Biochemist: A phenylalanine sits on a helix at this site, among mostly polar neighbours. It belongs to our target, a winged helix-turn-helix transcriptional regulator from unclassified Candidatus Saccharibacteria.

The target sequence is: MKDTLDNNIHWQAMTLFTHLKHDLVKFAEQHNLNLSQLQALLSLEPNHPIPMNRLSCMVGCDASYITGVVDKLLALQLITRQESEHDRRIKTIELTEAGVQFREHLIRALSDFSNDYFSAVISSKDTSPTLLDLMNEVAITRQNKLT

The starting nanobody is: QVQLVESGGGLVQAGDSLRLSCAASGRLSSDAAMAWFRQAPGKEREFVAAIRWSDGDTYYADSVRGRFTISKDNAKNTVNLRMNSLKSEDTAIYYCAADQVFIESLVGNKLLYAYWGQGTQVTVSS

This is the structural model for those sequences.
């Protein structure tokens, strides 16, 4: 136990992120999205158009990949794309009314996902335990979801 | 993940009735939608009917309103399509579809639906 990789905080943090990403990918697929499309929808605020290059930065993907993300969301009618008033080369992205409703659902569903993942920690009212204890509880919860 | 299996298709004559059934396996959220689409030869897949899982509220394409009835059975996790007064133009492959989110303005948009069945053939002879 003391000398195992399981007690190495860096490995445990990487393991947590890997498992969470994997489950977030599955969450996105349940909503007919990939992870980047999910992230793009969540990054857009209602009634707040933003340039496409800013959306690319927020999602953390290059410009060539963001075009495919935007094309999917346009086809789903969850966003609109229009030219900037000041520069026709600049495309801005905005949520449709349906996009706002879809985003609201995603936020609720994501909260349920997060609560399921951290239920054991949430039940503990004093959360002074080490990060290691938290990671162990998350791992146990994930194993139960996989069986 | 949700798997959908349709049944009940077949060959009938114009004016007849037919009932399609779709069994869903896996977990559907309370916000879910289930729907029927159809595809006639040489045409794009088109919306037929949908039901909101939470309250059973129903939605129909204009071409089938008054003739078709969509219903659900929560205990069996199934959706049915009762098709009355069938016409030759109702001939198509009928697909069951589902998604974890219902959005009324997009209920007829096939791209919203994450899950699809294999389809069942309905043929209406004159």
């Amino acid at each position: 136990m003391k000398d195992t990789l399981d007690n190495n905080i860096h490995w445990q943090a990487m393991t947590l992120f890997t498992h969470l990403k994997h489950d977030l990918v599955k969450f996105a697929e349940q909503h007919n999205l990939n992870l980047s499309q999910l992230q793009a929808l969540l990054s857009l605020e209602p009634n707040h158009p933003i340039p496409m290059n800013r959306l690319s930065c927020m999602v953390g993907c290059d410009a060539s990949y963001i075009t495919g993300v935007v094309d999917k969301l346009l086809a789903l009618q969850l966003i609109t794309r229009q030219e900037s008033e000041h520069d026709r080369r600049i495309k801005t992205i905005e949520l449709t009314e349906a996009g706002v409703q879809f985003r609201e659902h995603l936020i609720r569903a994501l909260s349920d996902f997060s609560n399921d993942y951290f239920s054991a920690v949430i039940s503990s009212k004093d959360t002074s335990p080490t990060l290691l204890d938290l990671m162990n509880e998350v791992a146990i919860t994930r194993q139960n979801k996989l069986t | 993940q949700v798997q959908l299996v349709e049944s009940g298709g077949g060959l009938v004559q114009a004016g007849d009735s037919l009932r399609l059934s779709c069994a869903a396996s896996g977990r559907l959220s309370s916000d879910a939608a289930m729907a029927w689409f159809r595809q006639a030869p040489g045409k794009e897949r088109e919306f037929v009917a949908a039901i909101r899982w939470s309250d059973g509220d129903t939605y129909y394409a204009d071409s089938v309103r008054g003739r078709f009835t969509i219903s659900k059975d929560n205990a069996k996790n199934t959706v049915n399509l009762r098709m009355n007064s069938l016409k030759s133009e109702d001939t198509a492959i009928y697909y069951c579809a589902a998604d974890q989110v219902f959005i009324e303005s997009l209920v007829g948009n096939k791209l919203l639906y994450a899950y699809w069945g294999q389809g069942t053939q309905v043929t209406v002879s004159s």

Numbering each chain sequentially, how do they meet?

Structural biologist: All structures and binding effects here are computed and would need experimental confirmation. That phenylalanine is the target's Phe102, and the nanobody's Val101 and Ile103 lie against it. Those two belong to CDR3, as does every nanobody residue we discuss except Asp31, in CDR1.

Biochemist: The starting design is the incumbent. What does Leu111Glu/Leu112Tyr do to it?

Structural biologist: It is predicted to be damaging. Leu111 rests on the target's Ala75 and makes a backbone hydrogen bond to its Asn32, while Leu112 only grazes the surface. The mutant has no reliable placement, so I cannot blame either mutation.

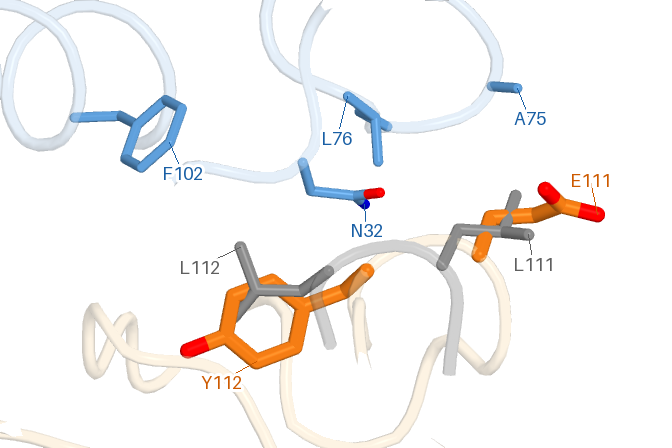
Leu111Glu/Leu112Tyr near the target's Asn32, Ala75, Leu76 and Phe102, with old side chains gray, new ones orange and target residues blue. Dashes in these pictures mark polar contacts in a single prediction; only those that persist from model to model count as bonds in the text.

Biochemist: And Ile103Leu/Leu111Met?

Structural biologist: Also damaging, by prediction. Ile103 fits against the target's Ala98, Gln101 and Phe102. Both replacements remain hydrophobic, yet no convincing complex emerges, so shape may matter at one position or both.

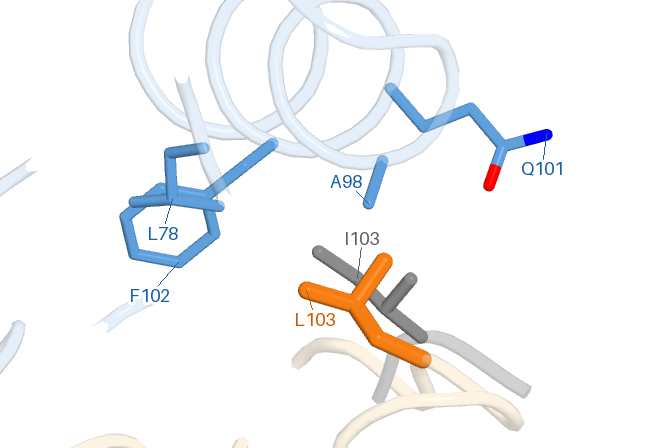
Ile103Leu beside the target's Leu78, Ala98, Gln101 and Phe102.

Biochemist: What about Asp31Ser/Val101Pro?

Structural biologist: The pair is predicted to be damaging. Asp31 hydrogen-bonds to the target's His105 and forms a salt bridge with its Arg108. Serine lacks the charge, and proline could constrain the loop where Val101 meets the target's Phe102 and His105. The resulting pose is uncertain.

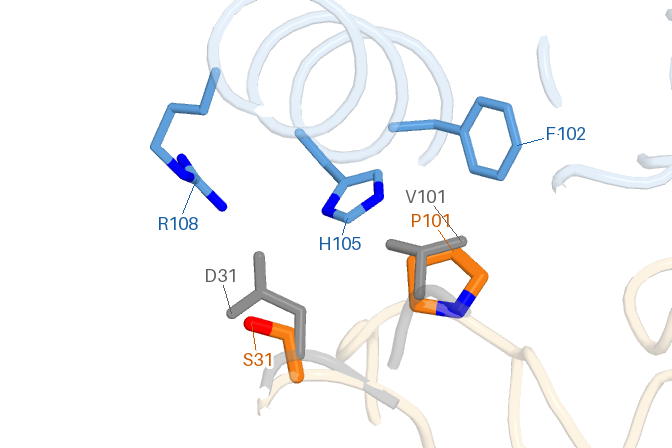
Asp31Ser/Val101Pro laid onto the earlier pose, with the target's Phe102, His105 and Arg108.

Biochemist: How does Ser105Arg/Asn109Thr fare?

Structural biologist: The prediction is that it is damaging, with no dependable pose. Ser105 only brushes the target's Ala98, and Asn109 its Ala75, Leu76 and Gln77. Such faint contacts don't explain the loss.

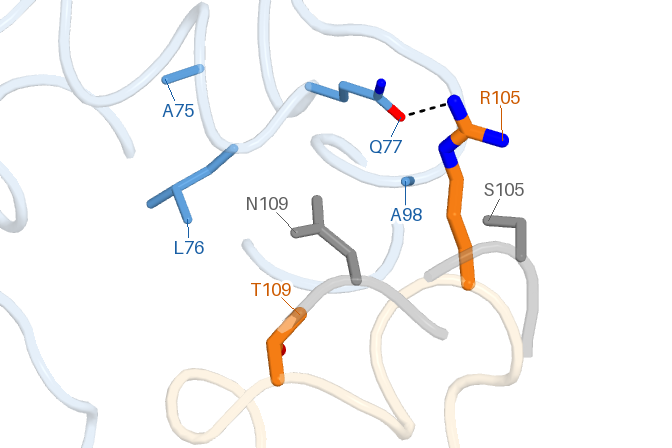
Ser105Arg/Asn109Thr near the target's Ala75, Leu76, Gln77 and Ala98.

Biochemist: Suppose we take Val101Trp/Tyr113Trp.

Structural biologist: That is predicted to be damaging. Val101 sits on the target's Phe102 and His105, and Tyr113 skims its Asn32. Either tryptophan might be too bulky, but the placement is too doubtful to tell.

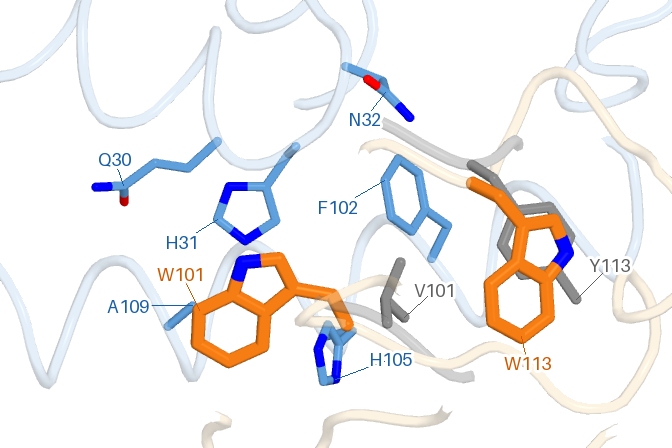
Val101Trp/Tyr113Trp with the target's Gln30, His31, Asn32, Phe102, His105 and Ala109.

Biochemist: And Val101Gln/Asn109Val?

Structural biologist: Damaging again in the prediction, and without a trustworthy complex. A polar amide may be a poor substitute for valine against the target's Phe102, though position 109 loses its own amide at the same time.

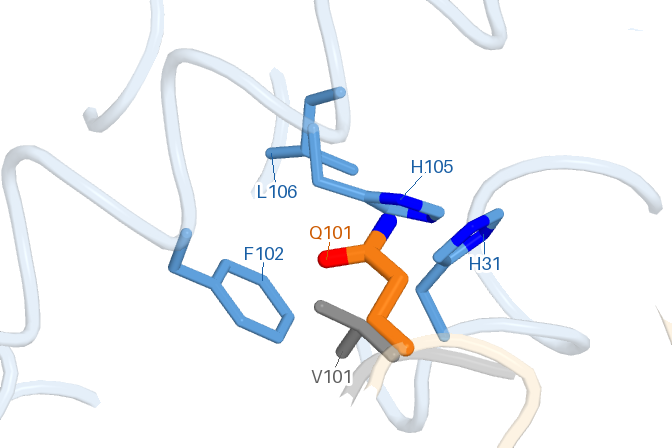
Val101Gln laid onto the earlier pose, with the target's His31, Phe102, His105 and Leu106.

Biochemist: What happens with Asp99Gln/Leu111Glu?

Structural biologist: This design is predicted to be advantageous and becomes the incumbent. Asp99 grazes the target's Gln30, whereas Gln99 has no lasting contact. Glu111 keeps the backbone bond to the target's Asn32 but gives up leucine's packing on its Ala75. The contacts don't explain the gain, though Glu111 is evidently acceptable with this partner.

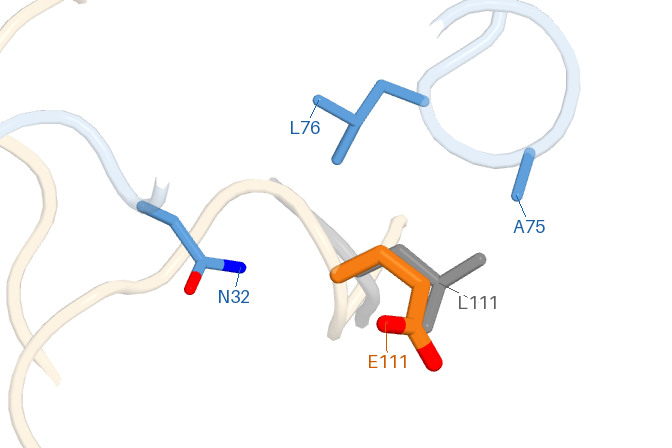
Leu111Glu beside the target's Asn32, Ala75 and Leu76.

Biochemist: On that background, Val101Phe/Leu112Tyr?

Structural biologist: It is predicted to be strongly advantageous, and both mutations carry forward. Phe101 keeps valine's contacts with the target's Phe102 and His105 and adds its Gln101. Leu112, by now against the target's Leu76 and Phe102, becomes a tyrosine touching only Phe102. Two rings thus meet the target's ring, plausibly a good match.

Elsewhere, Gln99 now lies on the target's His31 and hydrogen-bonds to its backbone, Glu111 settles on its Ala75, and Asp31 lets go of its His105 and Arg108. Glu111 and Tyr112 were damaging together in the starting design, so their setting matters.

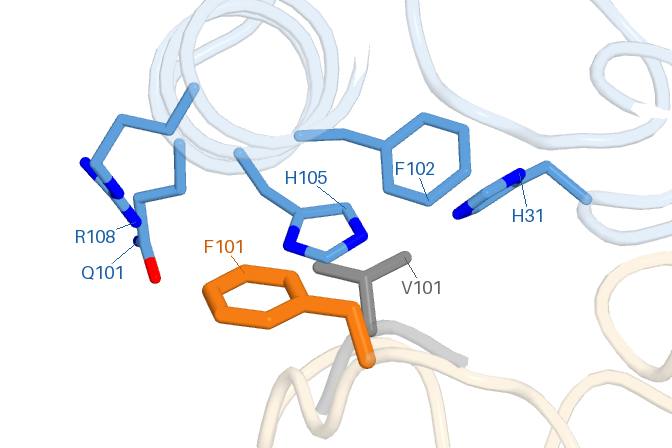
Val101Phe with the target's His31, Gln101, Phe102, His105 and Arg108.

Biochemist: What of Tyr113Gly/Tyr115Trp?

Structural biologist: The prediction calls it severely damaging. Gly113 retains a backbone bond to the target's Asn32, but may loosen the loop. Trp115 still lies on the target's Gln30, without tyrosine's hydrogen bond to that backbone. Asn109 gains a bond to the target's Gln77, while Gln99 loses its hold on the target's His31, and Ala114 on Asn32.

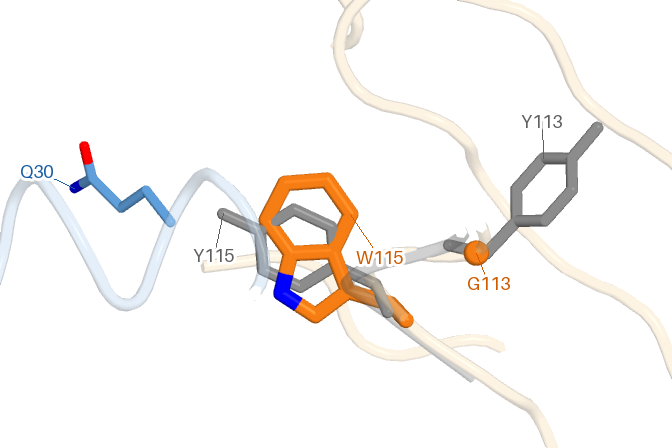
Tyr113Gly/Tyr115Trp with the target's Gln30.

Biochemist: Then Asn109Arg/Tyr112Asp?

Structural biologist: It too is predicted to be severely damaging, and no credible pose remains. In the incumbent, Asn109 hydrogen-bonds to the backbone of the target's Ala75, and Tyr112 leans on its Phe102. Arginine may be too long for the first role, and a carboxylate seems ill suited to the second.

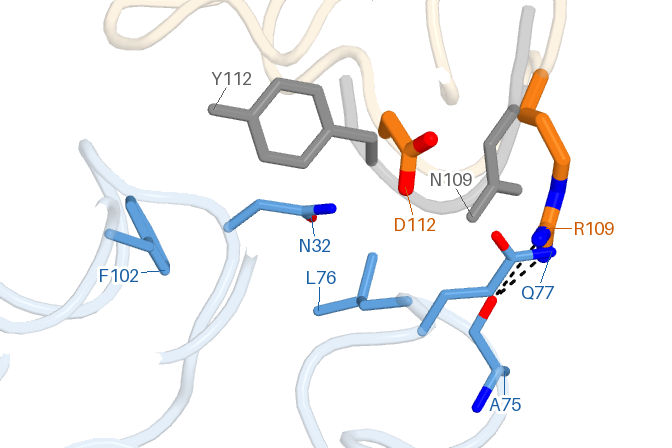
Asn109Arg/Tyr112Asp near the target's Asn32, Ala75, Leu76, Gln77 and Phe102.

Biochemist: How about Phe101Leu/Tyr115Val?

Structural biologist: Those mutations are predicted to be highly damaging. The nanobody docks differently: Leu101 meets the target's Asn32 and Phe102, leaving its Gln101 and His105, while Val115 abandons its Gln30 and just brushes its Gln77. Losing either ring could underlie the shift.

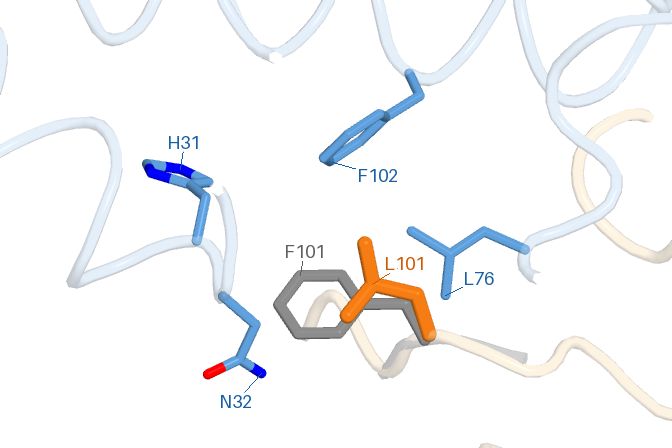
Phe101Leu, with the old binder laid onto the new pose, near the target's His31, Asn32, Leu76 and Phe102.

Biochemist: And Gln100Ser/Tyr115Thr?

Structural biologist: Very damaging, according to the prediction. Gln100 rests on the target's His31, which the shorter serine hardly reaches, and Thr115 makes no lasting contact. Gln99 also leaves that histidine, and Tyr112 leaves the target's Phe102. A new salt bridge from Glu111 to the target's Lys72 apparently cannot compensate.

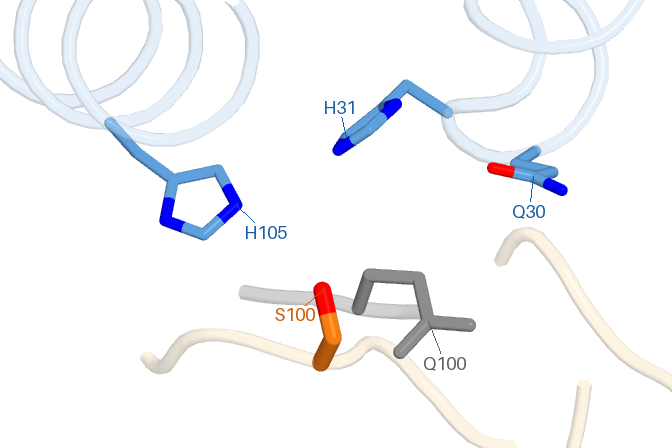
Gln100Ser beside the target's Gln30, His31 and His105.

Biochemist: What does Ile103Ser/Asn109Ser give?

Structural biologist: A design predicted to be heavily damaging. Ser103 only grazes the target's Ala98, probably leaving isoleucine's space unfilled, and Ser109 lacks the bond to the backbone of the target's Ala75. Glu111, Tyr112 and Tyr113 lose contacts too, although Asp31 regains its salt bridge with the target's Arg108.

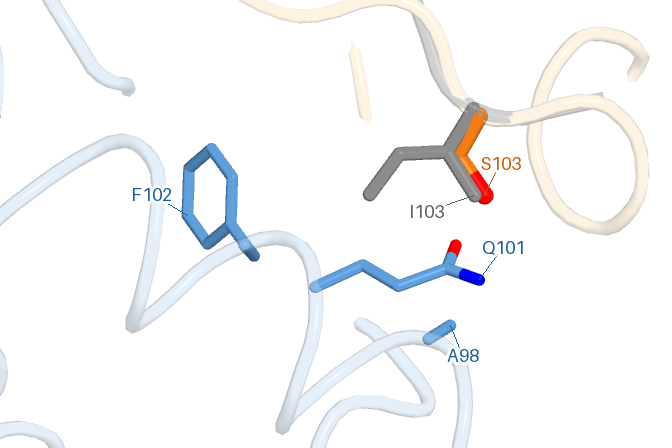
Ile103Ser against the target's Ala98, Gln101 and Phe102.

Biochemist: What about Phe101Tyr/Tyr115Gln?

Structural biologist: This pair is predicted to be advantageous and gives a new incumbent. Tyr101 keeps a ring on the target's Phe102 and His105, though not its Gln101. Gln115 only skims the target's Glu29 and Gln30, so tyrosine's hydrogen bond there appears dispensable. The contacts don't account for the improvement.

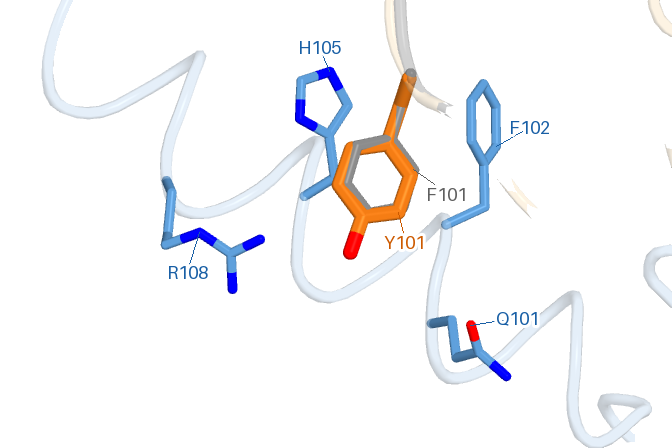
Phe101Tyr with the target's Gln101, Phe102, His105 and Arg108.

Biochemist: And Leu106Gly/Ala114Asp?

Structural biologist: It is predicted to be severely damaging, with no well-defined complex. Leu106 covers the target's Gln77 and Ala98, and Ala114 tucks against its His31 and Asn32. Glycine removes a hydrophobic side chain, and aspartate may force a charge into a tight space.

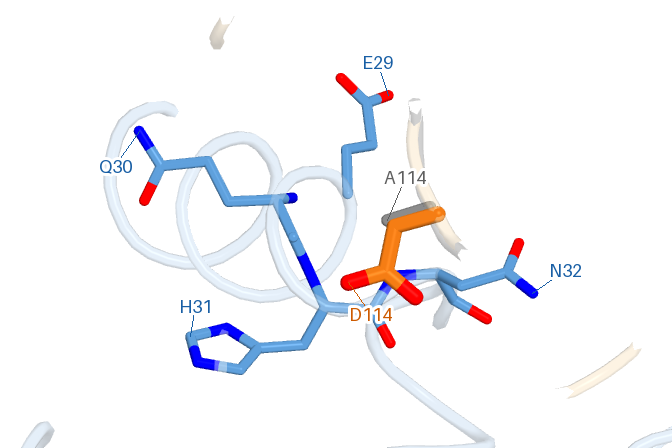
Leu106Gly/Ala114Asp at position 114, laid onto the earlier pose, with the target's Glu29, Gln30, His31 and Asn32.

Biochemist: Which design is best overall?

Structural biologist: The one carrying Asp99Gln/Val101Tyr/Leu111Glu/Leu112Tyr/Tyr115Gln. It is predicted to be far better than the start, with a confidently modelled interface.

Its sequence is: QVQLVESGGGLVQAGDSLRLSCAASGRLSSDAAMAWFRQAPGKEREFVAAIRWSDGDTYYADSVRGRFTISKDNAKNTVNLRMNSLKSEDTAIYYCAAQQYFIESLVGNKEYYAQWGQGTQVTVSS

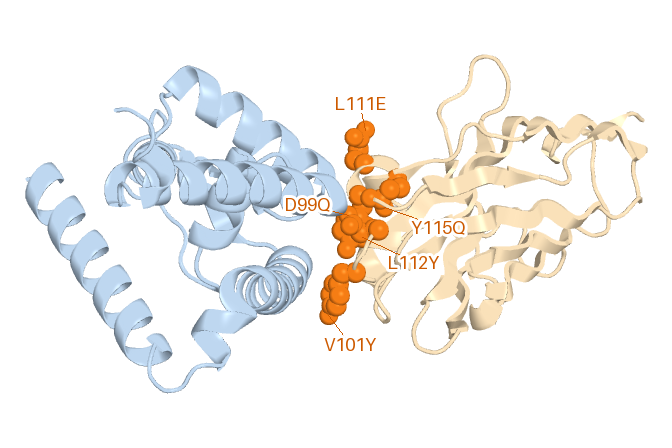
The whole final complex, with the target pale blue, the nanobody pale orange and side chains that differ from the start as orange spheres.

Biochemist: So what does this target want from a binder?

Structural biologist: Mutations came in pairs, so individual roles are inferred. The predictions favor surrounding the target's Phe102 with tyrosine or phenylalanine at nanobody position 101, tyrosine at 112 and isoleucine at 103, with Leu106 covering the target's Gln77 and Ala98. They favor glutamines at 99 and 100 and a small Ala114 against the target's His31, backbone bonds from Glu111 and Tyr113 to its Asn32, and Asn109 bonding to the backbone of its Ala75. Position 115 accepts glutamine.

They disfavor designs that shorten 100, 103, 106 or 113, replace Asn109, put aspartate at 112 or 114, or put tryptophan, proline, glutamine or leucine at 101. Salt bridges to the target's Arg108 or Lys72 do not appear to make up for lost packing.